# Side-chain substitutions in a minibinder against a cell wall hydrolase

The starting design is a 76-residue minibinder that sets its strands and adjoining loops against a largely loop-built surface of a cell wall hydrolase.

Target sequence: MGKHLVICGHGQGRTGYDPGAVNAKLGITEAGKVRELAKLMAKYSGQQIDFITEQNVYDYRSITSIGKGYDSITELHFNAFNGSAKGTEVLIQSSLEADKEDMAILSLLSRYFQNRGIKKVDWLYNANQAASRGYTYRLVEIAFIDSEQDMAIFENKKEDIARGLVSAITGVEVKTIVP

Starting binder: MDIFDLKKPEYTKKDFKEIAKELEKYEKVKKAVVSKSHGFPQLYVFFKDGQVYHIGNYSSEDLTVSEQLKLVKEKL

Predicted structure:
Amino acid sequence: MGKHLVICGHGQGRTGYDPGAVNAKLGITEAGKVRELAKLMAKYSGQQIDFITEQNVYDYRSITSIGKGYDSITELHFNAFNGSAKGTEVLIQSSLEADKEDMAILSLLSRYFQNRGIKKVDWLYNANQAASRGYTYRLVEIAFIDSEQDMAIFENKKEDIARGLVSAITGVEVKTIVP
Amino acid sequence: MDIFDLKKPEYTKKDFKEIAKELEKYEKVKKAVVSKSHGFPQLYVFFKDGQVYHIGNYSSEDLTVSEQLKLVKEKL
Repeated sequence: MGKHLVICGHGQGRTGYDPGAVNAKLGITEAGKVRELAKLMAKYSGQQIDFITEQNVYDYRSITSIGKGYDSITELHFNAFNGSAKGTEVLIQSSLEADKEDMAILSLLSRYFQNRGIKKVDWLYNANQAASRGYTYRLVEIAFIDSEQDMAIFENKKEDIARGLVSAITGVEVKTIVP
Repeated sequence: MDIFDLKKPEYTKKDFKEIAKELEKYEKVKKAVVSKSHGFPQLYVFFKDGQVYHIGNYSSEDLTVSEQLKLVKEKL
């Protein structure tokens, strides 16, 4: 079994803190919510996943140095528009095809959120840099942070989502802890 | 001249700053900011009722910036 990297999107950069997208009515930010999710995932990952939670990896241009040697890199985000959009998607570099981990992540999240599919993009800096080094990388838009429906589902199911993401990334079933 | 009639294939940070300045003139707009994001510029339009529009060149809705701004205009 290899080792995996999970990166939280946005956060503390060189020139300031980037909150990412916002849900003003709930008083939450994308940066905060992805870090909450990563903390939940860390409860179940053991030594199989390293987490980058403090650094805004894009702003530091650090993806190529920190990503070296991992079997996969997953960057966590929440999507946003105007409150009317919903669902989950996985973004990969446009020259690539989805791998089994991309599909497992999308399949897990689609149990909870509208399936928006795999998106192949050429404008995502971290994806392009990872692809140029031969790293396995995907960016995951978990759900829409400004969707009342999506965020209600997330808050209700976040422990299950965290466990499922660990399993999808590592390929190892995460057992429910029952007292 | 009119921020709703500007039709560009890609909007720059300067374009979004000009748009934000004009949008803040509208009574329903609480504030409009160009994000501190580090990949590409985004425009966040905060309305006084708590709604926020997240506008950018790489729309989750497959809309151009011009089309996204038309939705903003409908709320003004």

All structures and binding outcomes here are computed, not measured. Target residues are always identified as such; all others belong to the binder.

The third strand lies along target F81 and N82, with H54 hydrogen-bonding to the target backbone. H38 and G39 reach target Y58, while F40 and the binder's own Y58 rest on target W123. S60 and E61 meet target R116. Each variant is compared with the baseline, the best design so far.

## 1. H38I

Loop residue H38 hydrogen-bonds to target D59 and, through its backbone, to target Y58. Isoleucine here is predicted to diminish binding sharply. It only grazes target D59 and makes neither bond, suggesting that a branched hydrocarbon suits this polar spot poorly.

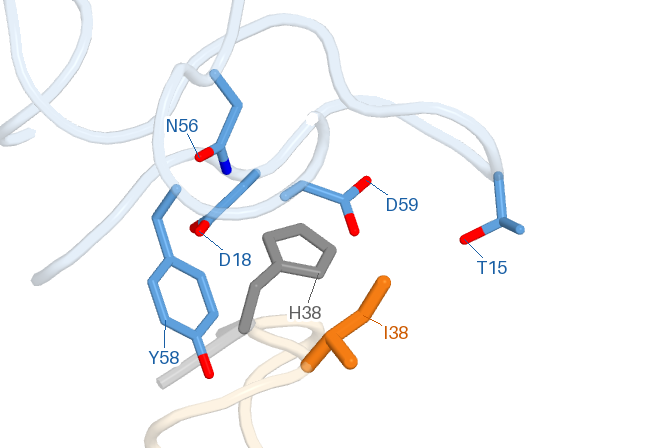
H38I near target Y58 and D59, with the old side chain gray, the new one orange and target residues blue. These views use one predicted model apiece and draw its polar contacts as dashes; a bond that most other predictions lack is treated as absent in the text.

## 2. G39I/L63R

G39 makes a backbone hydrogen bond to target Y58, and L63, in another loop, brushes target F81. The variant comes out far behind in the prediction, with no reliable binding position. Isoleucine might crowd the glycine's loop, or arginine might disturb the aromatic patch; their effects cannot be separated.

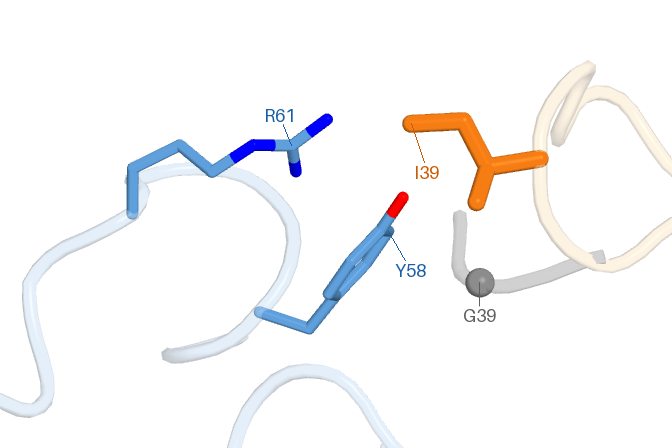
G39I, overlaid on the earlier design's pose, near target Y58 and R61.

## 3. Y58V

The binder's Y58 packs against target W123 from a loop. The calculation strongly disfavors valine. It still touches the tryptophan, so the contacts do not explain the drop, though a short, branched side chain may cover the ring less well or strain the loop.

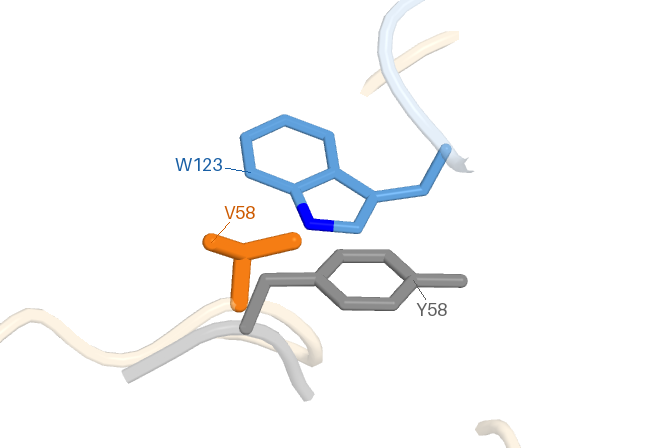
Y58V beside target W123.

## 4. S37N/S60V

S37, on the first strand, lightly touches target D18; loop residue S60 rests on target F144 and bonds through its backbone to target R116. Together these substitutions are predicted to diminish binding greatly. The model finds no dependable placement, and either change could be responsible.

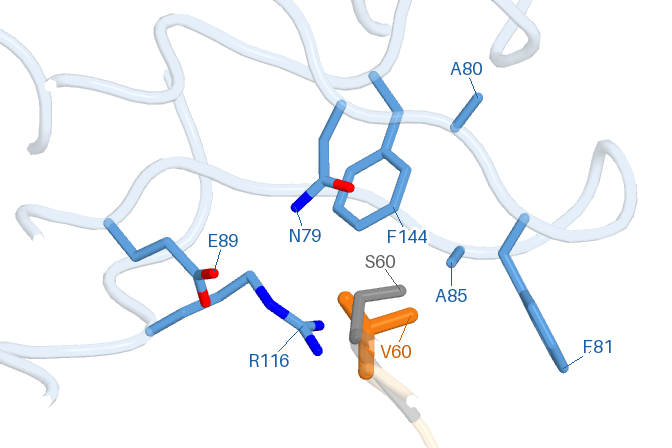
S60V among target N79, F81, R116 and F144.

## 5. F40I

F40, on the second strand, leans on target W123. With isoleucine, predicted binding is essentially unchanged. The packing persists, so an aromatic ring appears unnecessary here. The baseline keeps F40.

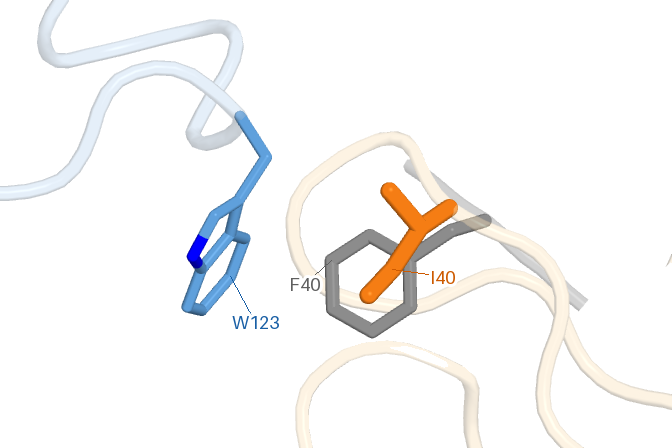
F40I beside target W123.

## 6. H54Y/Y58N

H54 nestles among target A21, V22, A80 and F81, bonding to the backbones of target V22 and F81; binder Y58 contacts target W123. The pair comes out behind in the prediction.

N58 adds a hydrogen bond to the tryptophan. Y54, however, loses the side-chain bond to target F81, and Y44, F46 and S60 lose packing. The larger ring may displace neighboring residues, although the asparagine could share the blame.

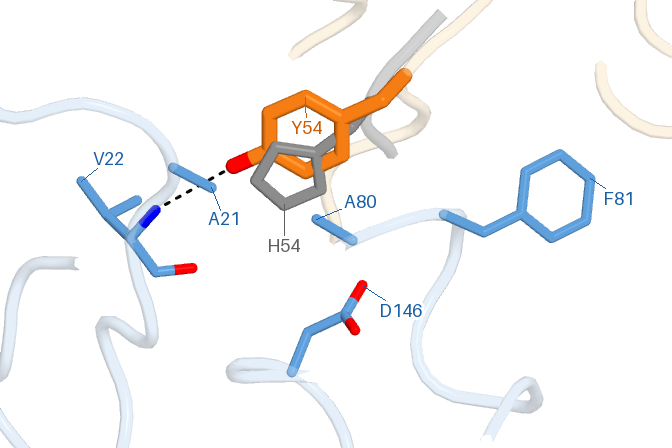
H54Y among target A21, V22, A80 and F81.

## 7. F40Q/S60P

F40 lies against target W123, while S60 contacts target F144 and R116. This combination is predicted to boost binding and becomes the baseline.

Q40 only skims the tryptophan. P60 keeps serine's contacts and adds packing on target N79 and F81, while E61 gains target A85 and L63 settles against target F81. Proline plausibly fills this niche and stiffens the loop, but neither substitution is tested alone.

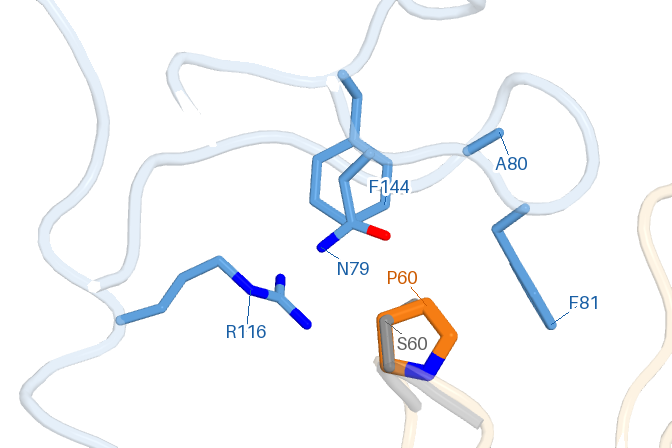
S60P among target N79, F81, R116 and F144.

## 8. Q68N/L71I

On the second helix, Q68 grazes target F81 and L71 packs against it. The variant is heavily disfavored by the calculation, which cannot place it with confidence. Shortening one side chain and moving the other's branch point could spoil the fit or weaken the helix.

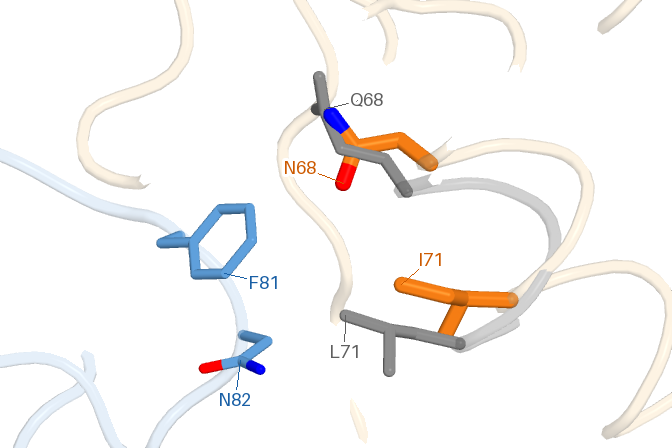
Q68N and L71I near target F81 and N82.

## 9. Y58K/E61L

Binder Y58 contacts target W123; loop residue E61 packs on target F81 and A85 and forms a salt bridge with target R116. The variant comes out level in the prediction and is not kept.

Both new residues preserve their predecessors' packing, lysine presumably through its long hydrocarbon stem. The salt bridge disappears, and P60 and L63 no longer pack on target F81. The bridge thus seems dispensable, unless lysine offsets its loss.

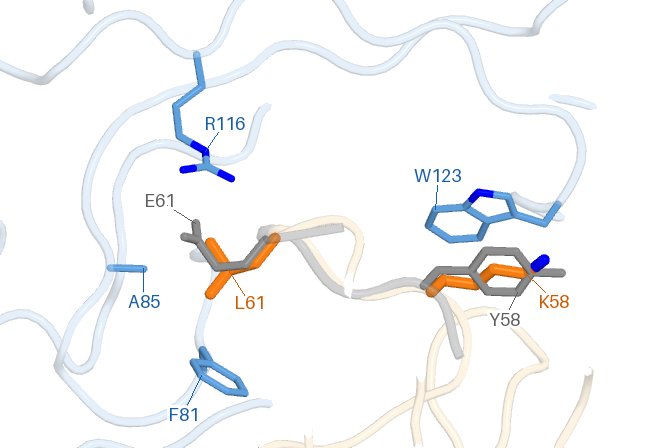
Y58K and E61L with target F81, A85, R116 and W123.

## 10. Y53M/H54F

Y53 rests on target N82, next to H54 and its bonds to the target backbone. Replacing both is predicted to diminish binding severely.

M53 retains its contact. F54 keeps the backbone-to-backbone bond with target F81 but has no side-chain hydrogen bonds, and Y44 and V52 lose their packing on target G20 and V22. Losing histidine's polar ring is the likelier cause, though it is not isolated.

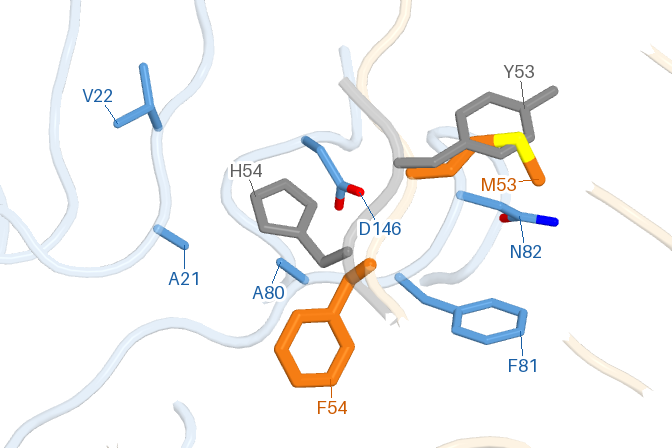
Y53M and H54F near target V22, A80, F81 and N82.

## 11. E61N/Q68N

E61 pairs with target R116 and covers target F81 and A85, while Q68 sits at the edge of that phenylalanine. The double asparagine variant falls far behind in the prediction, without a credible docked position. Q68N also appears in variant 8, which makes it a suspect, but it is never tested alone.

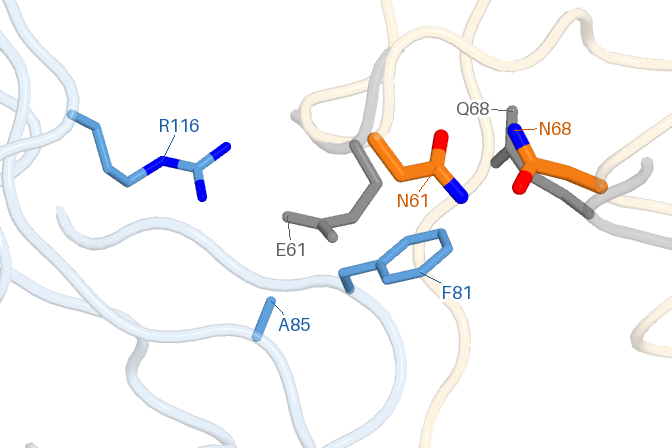
E61N and Q68N near target F81, A85 and R116.

## 12. Q51S

Q51, on the third strand, only brushes target K25 and N82 in the baseline. The calculation shows no clear preference for serine, so Q51 stays. S51 makes no lasting contact and V52 loses its packing on target V22, apparently at little cost. The position looks peripheral.

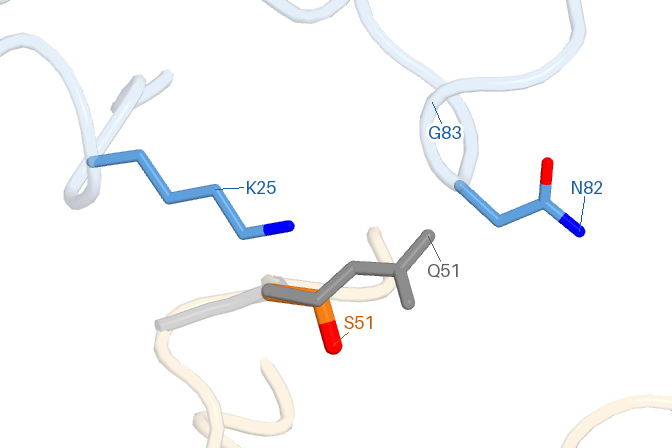
Q51S near target K25, N82 and G83.

## 13. V52A

V52, also on the third strand, packs against target V22. Alanine is disfavored by the calculation. It merely grazes target F81 and N82, and both Y44 and P60 lose some packing. Since variant 12 tolerates losing the same valine contact, V52 may matter also for supporting the strand and its neighbors.

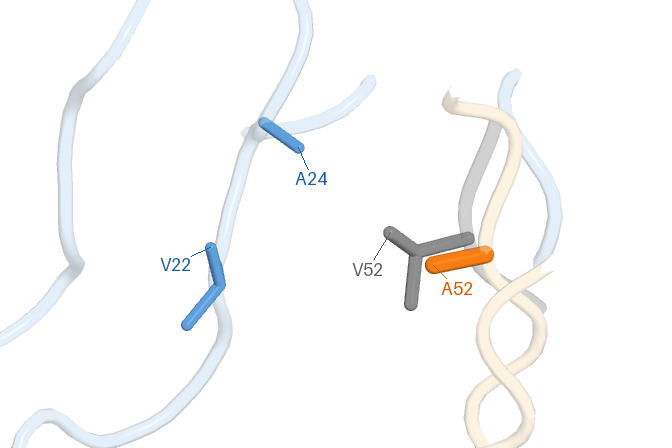
V52A near target V22 and A24.

## 14. P60E

P60 sits against target N79, F81 and F144, its backbone bonded to target R116. Glutamate is predicted to diminish binding drastically, leaving no trustworthy pose. Despite the nearby arginine, a flexible, charged side chain probably fits poorly between these aromatic rings.

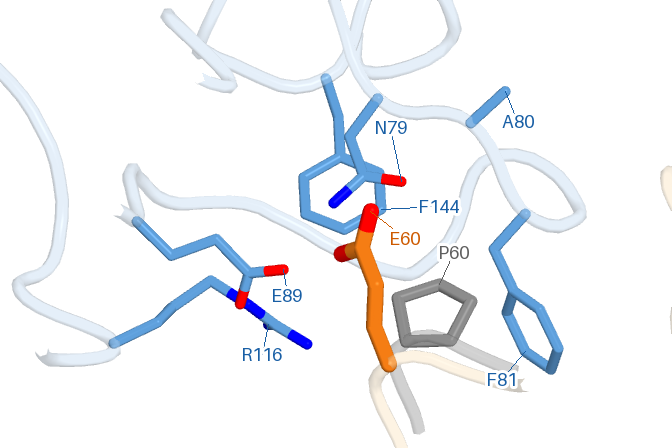
P60E, overlaid on the earlier design's pose, near target F81, E89, R116 and F144.

## 15. F46E

F46 reaches from the second strand to target V22. The glutamate variant comes out behind in the prediction. E46 has no stable target contact, and Y44, V52 and H54 lose packing along target G20 to V22. A charge likely disrupts the nonpolar cluster holding this loop.

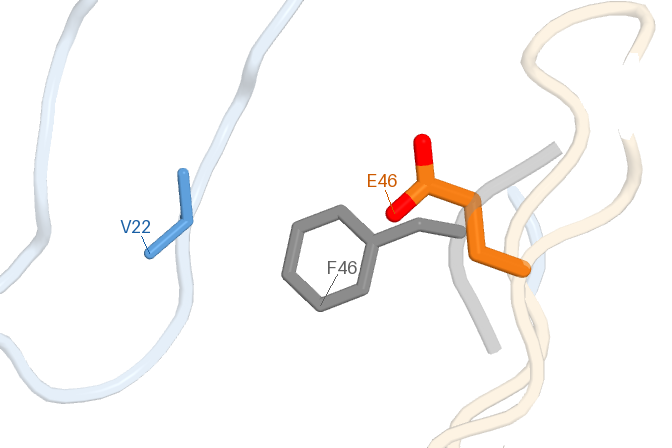
F46E beside target V22.

## 16. Y44K

Y44, on the second strand, lies against target G20. Lysine is favored by the calculation and joins the baseline.

K44 hydrogen-bonds to that glycine's backbone, and a flexible amine plausibly suits an exposed carbonyl. Tyrosine also bonds there in variants 1 and 3, both strongly disfavored, so such a bond alone does not ensure a gain.

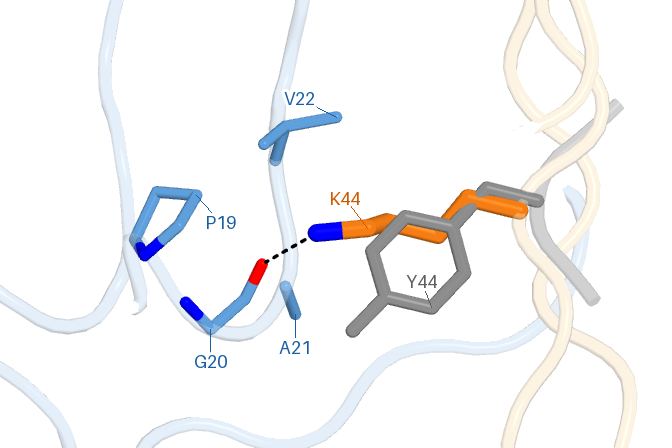
Y44K beside target P19, G20, A21 and V22.

## The resulting design

The best design is F40Q/Y44K/S60P, which comes out far ahead of the start in the prediction and has a confidently modelled interface.

Final binder: MDIFDLKKPEYTKKDFKEIAKELEKYEKVKKAVVSKSHGQPQLKVFFKDGQVYHIGNYSPEDLTVSEQLKLVKEKL

In this model Q40 packs on target W123. H38 now lies against target H77 and L124 and makes a backbone hydrogen bond with target Y125.

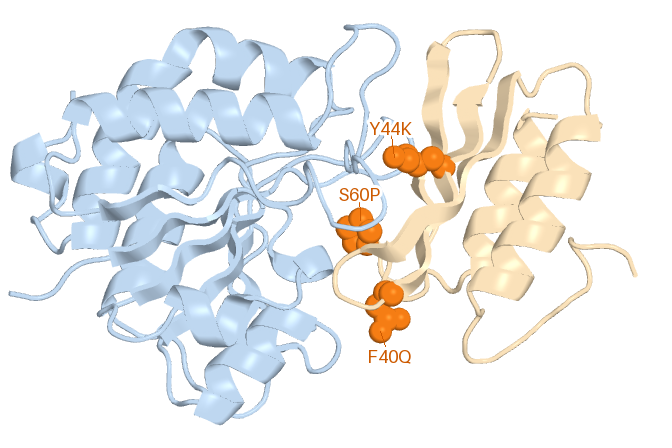
The final complex, with the target pale blue, the binder pale orange and side chains that differ from the start as orange spheres.

## What this target wants

The predictions favor a binder that engages the target's G20 to V22 loop and the surface around target F81 together. Histidine at 54 links the two through hydrogen bonds to the target backbone. The first loop suits lysine at 44 and nonpolar side chains such as F46 and V52. Around target F81, the favored arrangement is compact proline at 60, supported by E61, L63 and L71. Toward target Y58 and W123, the predictions support retaining H38, G39 and a long side chain at binder position 58. Positions 40 and 51 appear more forgiving.

The calculations argue against glutamate at 46 or 60, alanine at 52, isoleucine at 38 and valine at 58. Larger aromatic rings at 54 and asparagine at 68 also warrant caution, though that evidence comes only from paired substitutions.